The binder covered a patch of a DUF559 domain-containing protein from candidate-phyla bacteria. There, short stretches of two helices and nearby loops presented exposed leucines, a lysine, a glutamate and small polar side chains.

Target sequence: MTKIYARKDRKIIRNKLRQNMTKSETVFWKYAKRKNLGYLFRRQYSIGKYIVDFYCPALKLIIEIDGITHLDEDVYNNDVIRQKYLENLGHKILRFKSEEILLNLHAVLENLSIYLKEREKQLQTSASPLPSLRRSGTSS

Starting design, an 86-residue minibinder: MSKNEKELKKLVVDFLEEYGDEVDIIPPIRKVRKEYDKGKRKKALKKLRKVLRDSMKELAKKHGDKKKYKKEMKKFDKVLDKVLGE

Structure prediction before any mutation:
């Protein structure tokens, strides 16, 4: 009897280490797939040596849904290293908690839609090295 | 949010992560959340209790383990009572 209880706990931990899609990630994908948010998102996408939950190539935007409290310090430190690696490649990382997706999805999608348009505008401004050319009046 | 509200939210999220593919209760729970946010706290929490209790009955039928899901529902009832008492 005692061994059955212990085996259950190890299976749960192994499933989390395998990075299986959670319910919250499945729910988010339902609304992000097929350009439903106005941009192409890919799920379980590889960037370098890491796999990210969702990725929008047009915006260099990574979306991560965090539903798990850190199990130990090594998990936390590896997440910091991973985040720095991805950010150094020019990606922006946006994180949502699982409860936001499951319980407050409408507000998440509404705010995300605003953010995606702002991010697109930010990248267009950065790709335009002479923005003053657009704002310069003709001196005469 | 109160400590009891945070605990209730965690229990609901954990339940949805574990059983959300077996019982389709995310839409009614979101409706409960909307009512709660509009200030209809007592009504919303009573609906949440009903939705959770019905889903526990459904799970008990699927898995044949009535005692397990009664125990799980008792955990929700304790926290719901604490939030309602605020």
């Amino acid at each position: 009897m005692t061994k059955i209880y212990a085996r259950k706990d190890r299976k749960i931990i192994r499933n989390k280490l395998r990075q299986n899609m959670t319910k919250s990630e499945t729910v988010f994908w339902k609304y992000a797939k097929r350009k439903n948010l106005g941009y192409l998102f890919r799920r379980q996408y590889s960037i370098g040596k890491y796999i990210v939950d969702f990725y929008c190539p047009a915006l260099k935007l990574i979306i991560e849904i965090d539903g798990i409290t850190h199990l130990d310090e090594d998990v936390y430190n590896n997440d910091v290293i991973r985040q720095k690696y991805l950010e150094n490649l020019g990606h922006k990382i946006l994180r949502f908690k699982s409860e936001e997706i499951l319980l407050n999805l409408h507000a998440v999608l509404e705010n995300l839609s605003i953010y995606l348009k702002e991010r697109e505008k930010q990248l267009q401004t950065s790709a335009s090295p002479l923005p003053s050319l657009r704002r310069s009046g003709t001196s005469s | 949010m109160s400590k009891n509200e945070k605990e209730l939210k965690k229990l609901v999220v954990d339940f949805l992560e574990e059983y959300g593919d077996e019982v389709d209760i995310i839409p009614p729970i979101r409706k409960v959340r909307k009512e709660y946010d509009k200030g209809k706290r007592k009504k919303a929490l009573k609906k949440l209790r009903k939705v959770l209790r019905d889903s526990m009955k459904e799970l008990a039928k699927k898995h044949g383990d009535k005692k397990k899901y009664k125990k799980e529902m008792k955990k929700f009832d304790k926290v719901l009572d604490k939030v309602l008492g605020e």

Each trial made substitutions in the best design so far and was compared with it. All structures and outcomes were computed, and none was tested in the laboratory.

## Trial 1: K9Y

K9, in the binder's first helix, lay against target E99 and L103 and formed a salt bridge with E99. With K9Y, predicted binding was reduced. The variant had no reliable placement on the target, perhaps because tyrosine could not replace the charge pairing.

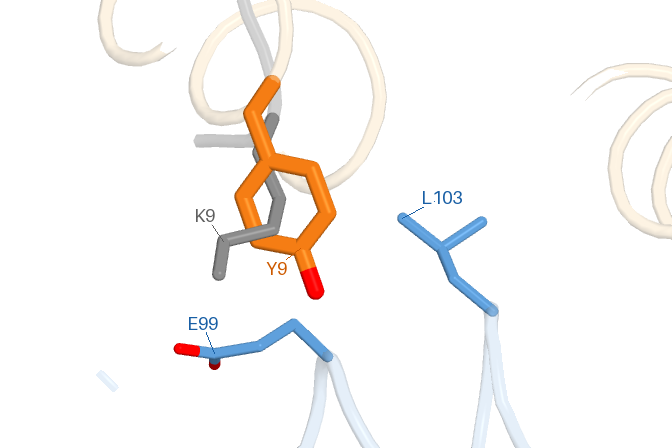
K9Y near target E99 and L103, with the old side chain gray, the new one orange and target residues blue. Each close-up shows one of several predicted models, with close polar atoms joined by dashes; the text follows the consensus of the predictions, so the two can differ.

## Trial 2: D21A

D21A replaced a first-helix aspartate that formed a salt bridge with target K23. Predicted binding fell, and the binder's position became uncertain. Alanine's methyl group offered no polar interaction, which this site probably needed.

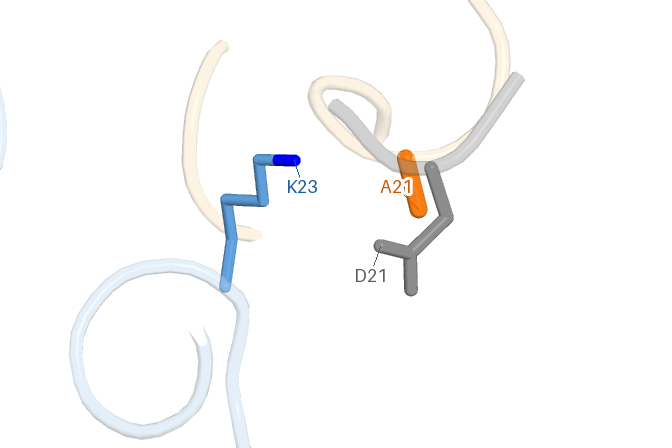
D21A beside target K23.

## Trial 3: R30Y

R30, in the binder's second helix, hydrogen-bonded to the backbone of target I101 and L102 and rested on L105. R30Y reduced predicted binding, leaving no dependable pose. Arginine's flexible chain ends in several hydrogen-bond donors suited to backbone carbonyls, an arrangement tyrosine probably could not imitate.

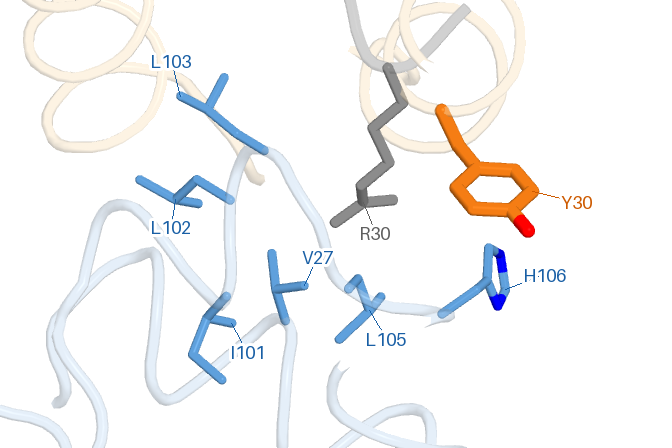
R30Y near target I101, L102 and L105.

## Trial 4: K9N and I26Q

Binder K9 contacted target E99 and L103, while binder I26, in the second helix, leaned on target K23. Together, K9N and I26Q lowered predicted binding, and the complex was poorly defined. Losing either the salt bridge or the hydrophobic side chain could have been responsible.

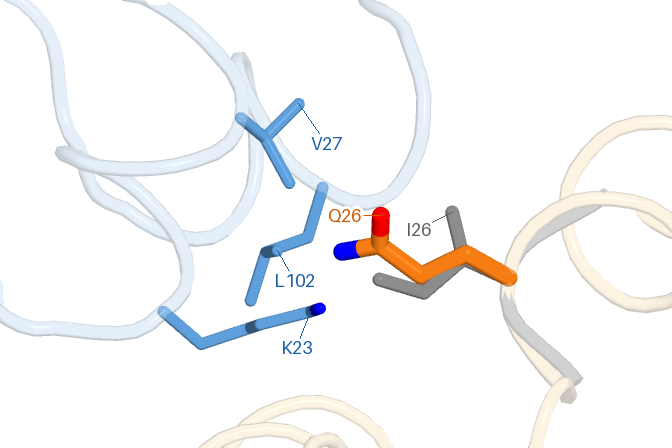
I26Q, overlaid on the earlier pose, near target K23, V27 and L102.

## Trial 5: L16T

L16T altered a first-helix leucine that packed against target L102. Predicted binding was reduced, with no clear docking arrangement. Threonine, shorter and more polar, probably covered the target leucine poorly, and it is also less favorable in helices.

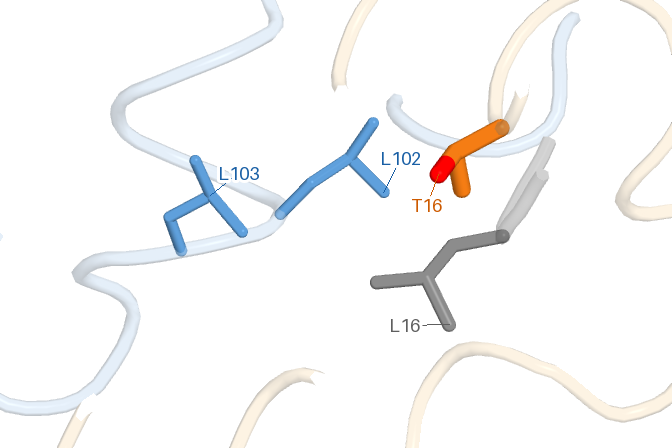
L16T near target L102 and L103.

## Trial 6: R30Y and K68W

R30Y again replaced the arginine bonded to the target backbone, now alongside K68W, at a position in the binder's fourth helix without lasting target contact. The pair reduced predicted binding. No trustworthy pose emerged, as with R30Y alone, so the tryptophan evidently did not compensate.

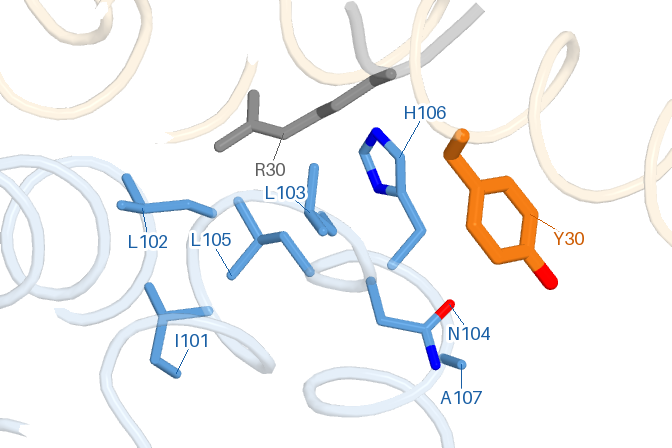
R30Y near target I101 through A107.

## Trial 7: E17R

E17, in the binder's first helix, hydrogen-bonded to target S24, S98 and the backbone of K23, and touched L102. After E17R, predicted binding dropped and the interface could not be placed reliably. A longer, positive hydrogen-bond donor probably did not suit a site occupied by an acceptor.

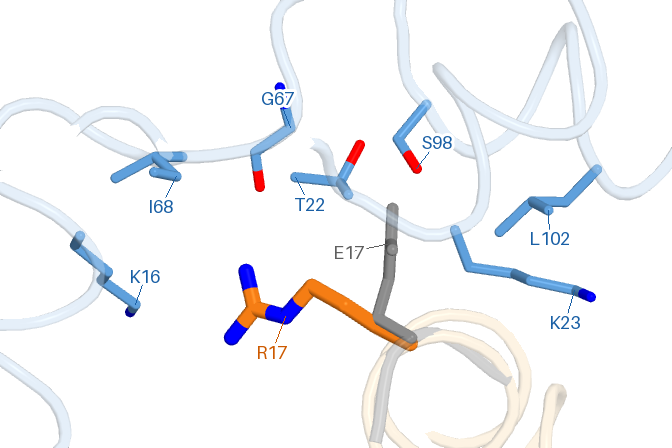
E17R, overlaid on the earlier pose, near target T22, K23, S98 and L102.

## Trial 8: V13I and R30Y

V13I enlarged a first-helix valine lying on target E99 and L103, while R30Y replaced the arginine bonded to target I101 and L102. Predicted binding declined, without a well-defined pose. Since R30Y had done the same alone, little could be learned about isoleucine.

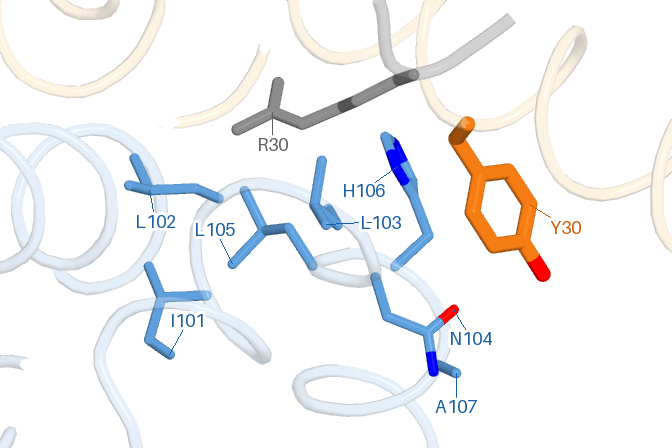
R30Y beside target I101, L102, L105 and their neighbors.

## Trial 9: R30L

R30L put leucine in place of the arginine that met target L105 and the backbone of I101 and L102. This reduced predicted binding and left the pose in doubt. Leucine has no side-chain donors, suggesting that hydrophobic packing was not enough here.

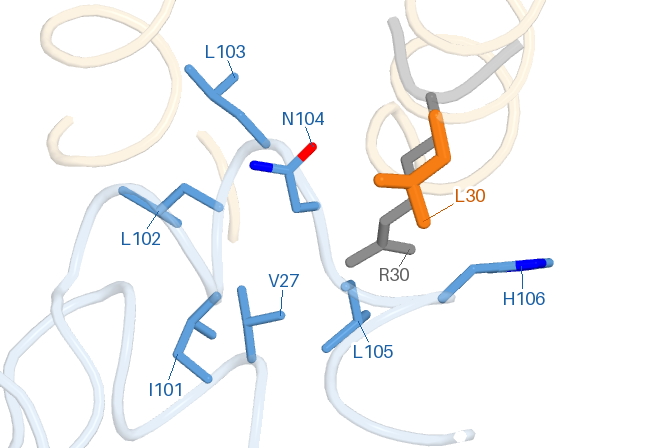
R30L near target V27, I101, L102 and L105.

## Trial 10: G20D

G20, in the binder's first helix, hydrogen-bonded through its backbone to target K23. Predicted binding was reduced by G20D, and no convincing complex formed. Although aspartate might have paired with the lysine, adding a side chain may have obstructed the backbone's close approach.

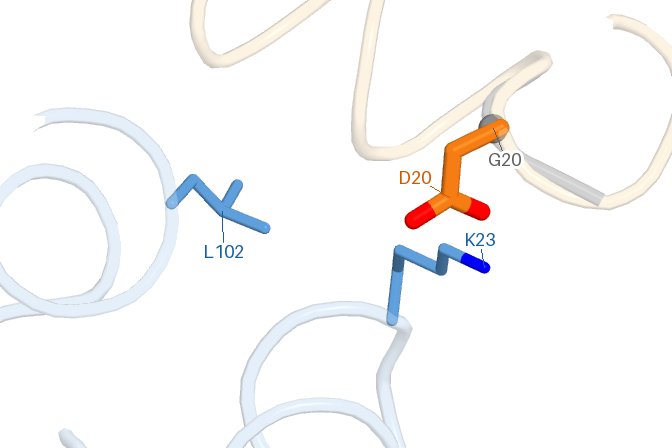
G20D, overlaid on the earlier pose, near target K23 and L102.

## Trial 11: R30N

R30N exchanged the arginine bonded to the backbone of target I101 and L102 for a small amide. Predicted binding decreased, and the docking was uncertain. Asparagine can donate hydrogen bonds but was probably too short. Taken with tyrosine and leucine, it suggested that both reach and donor groups mattered.

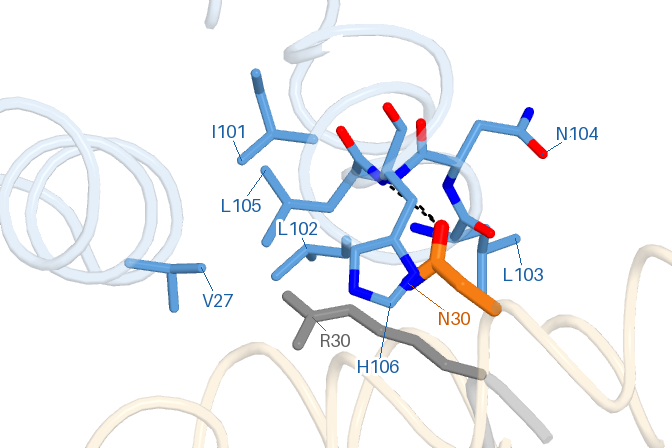
R30N near target I101, L102 and L105.

## Trial 12: E17D and G20N

E17D shortened the glutamate bonded to target K23, S24 and S98, and G20N added a side chain where the binder's backbone met target K23. The result was reduced predicted binding and no settled pose. The charge was preserved, so lost reach, crowding or both were plausible causes.

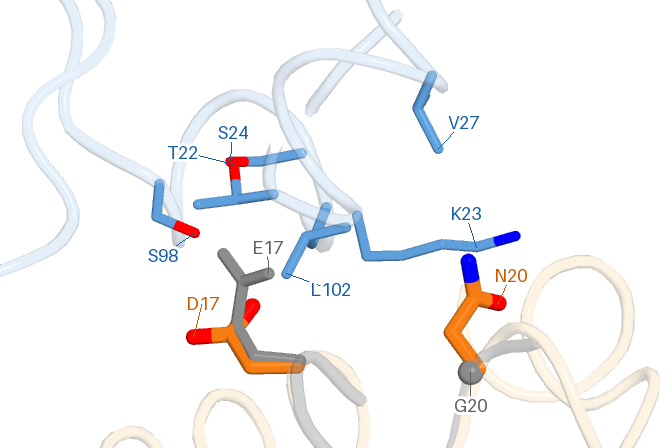
E17D and G20N, overlaid on the earlier pose, near target K23, S24 and S98.

## Trial 13: E17S

E17S placed a small hydroxyl side chain where glutamate had linked target K23, S24 and S98. Predicted binding went down, with no secure placement. Serine probably could not span these partners, and the variants together pointed to a need for glutamate's length and carboxylate.

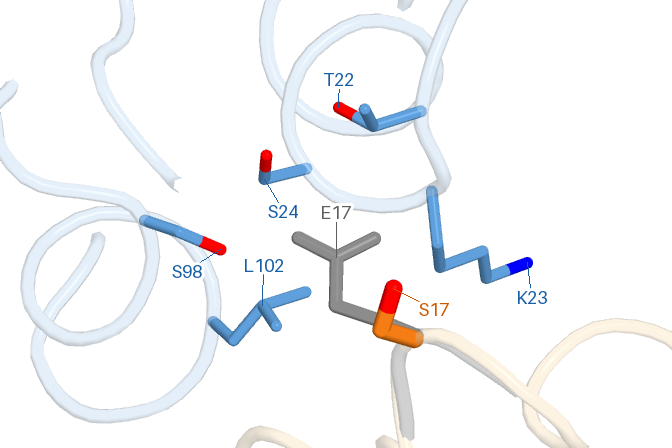
E17S, overlaid on the earlier pose, near target K23, S24 and S98.

## Trial 14: D14S and D21N

In the binder's first helix, D14 had no persistent target contact and D21 paired with target K23. With D14S and D21N, predicted binding improved, and both were carried forward.

Binder S14 still made no stable contact. Binder N21 gave up the salt bridge, packed against target K23 and hydrogen-bonded to the backbone of target M21. Binder E17 gained a bond to the backbone of target S24, while binder V13 lost touch with target L103. An amide can donate to a backbone carbonyl, unlike a carboxylate, which may have helped, but neither substitution was tested alone.

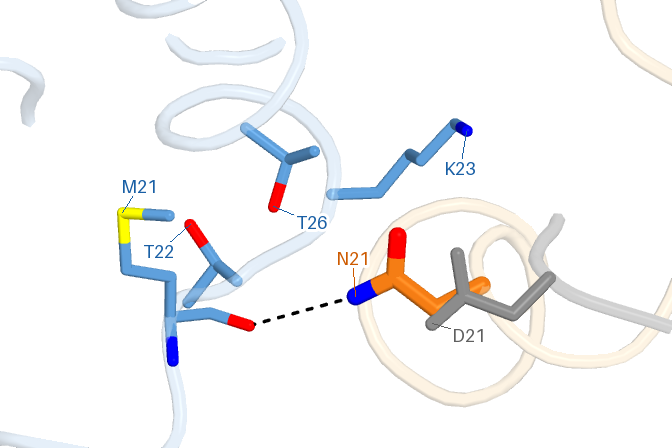
D21N near target M21, T22, K23 and T26.

## Trial 15: N21D and R30W

N21D restored aspartate where binder N21 contacted target M21 and K23, and R30W replaced the arginine bonded to target I101 and L102. Predicted binding was greatly reduced, and no credible pose remained. Both substitutions could have broken bonds to the target backbone, but their effects could not be separated.

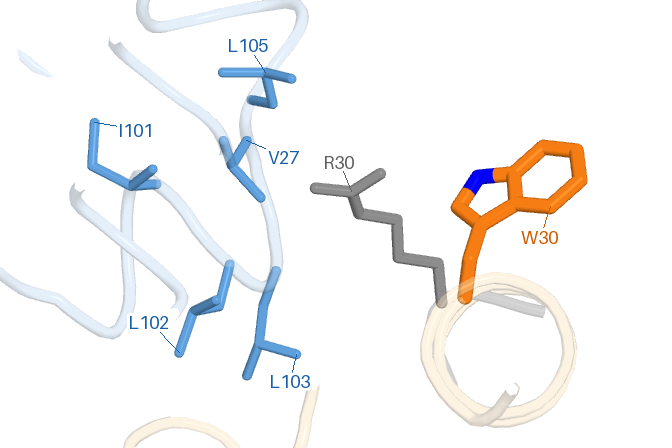
R30W, overlaid on the earlier pose, near target I101, L102 and L105.

## Trial 16: G20E

G20E introduced glutamate at the glycine whose backbone bonded to target K23. Predicted binding fell sharply, and the binder had no definite position. As with aspartate, there may have been too little room for the side chain.

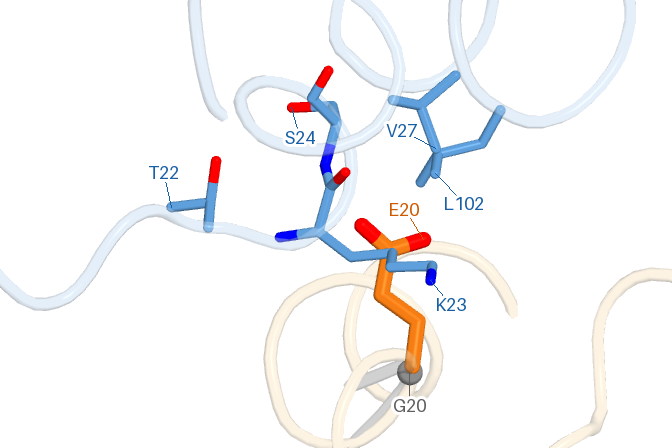
G20E, overlaid on the earlier pose, near target K23, V27 and L102.

## Trial 17: R33Y

R33, in the binder's second helix, only grazed target E99 and L103. R33Y improved predicted binding and was kept.

Binder Y33 packed against target L103, as binder V13 and R30 now did too, although binder N21 lost its bond to target M21. The aromatic ring probably gave the exposed leucine a better hydrophobic partner than arginine had.

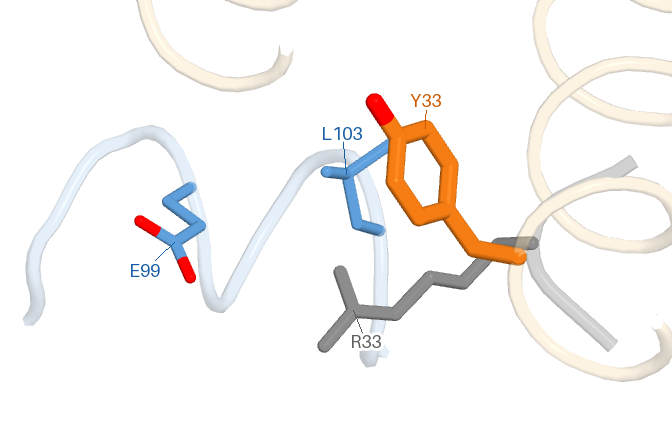
R33Y near target E99 and L103.

## Trial 18: I26L

I26L changed the branching of the second-helix side chain resting on target K23. Predicted binding improved greatly, and the substitution was retained.

Binder L26 reached both target K23 and L102. Binder N21 regained its bond to the backbone of target M21 and added one to target T26, and binder E17 picked up packing with target T22. Binder V13 and R30 no longer touched target L103. Leucine branches farther from the backbone and favors helices more than isoleucine, which may have let the surfaces settle together more closely.

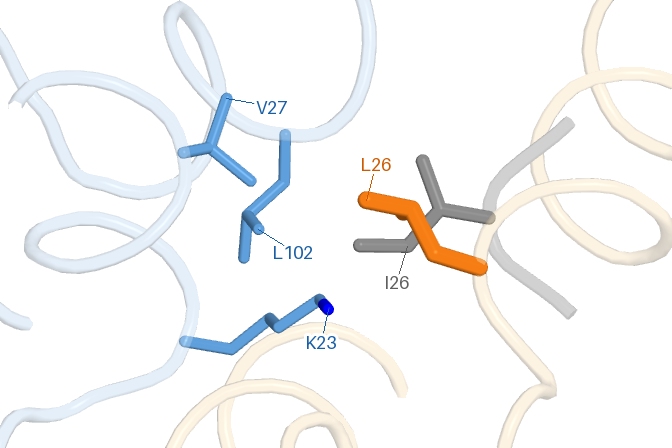
I26L near target K23, V27 and L102.

## The resulting design

The best design overall carried D14S, D21N, I26L and R33Y. Its predicted binding was greatly improved over the start, and its interface was modelled with confidence.

Final sequence: MSKNEKELKKLVVSFLEEYGNEVDILPPIRKVYKEYDKGKRKKALKKLRKVLRDSMKELAKKHGDKKKYKKEMKKFDKVLDKVLGE

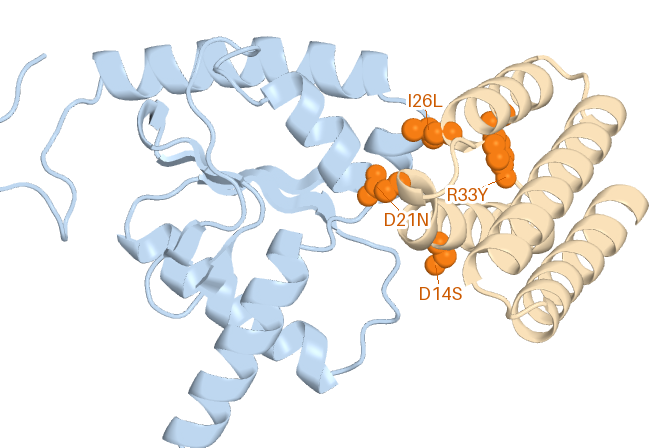
The final complex, with the target pale blue, the binder pale orange and side chains differing from the start as orange spheres.

## What the target wanted

The predictions favored hydrophobic cover for the target's exposed leucines: binder L16 and L26 on target L102, and binder Y33 on target L103. Binder K10 and V13 also lay against target I68, though their contributions were not isolated.

Around this packing, the predictions favored polar groups of the right length. Binder E17 linked target K23, S24 and S98, binder R30 reached the backbone of target I101 and L102, and binder K9 paired with target E99. Binder G20 allowed a backbone bond to target K23. Binder N21 bonded to target M21 and T26, although it had entered together with D14S.

They argued against replacing binder E17 or R30, adding a side chain at binder position 20, or putting tyrosine at 9, threonine at 16 or alanine at 21. Predicted gains came with the existing polar anchors at binder positions 9, 17, 20 and 30 intact and the side chains around them refined.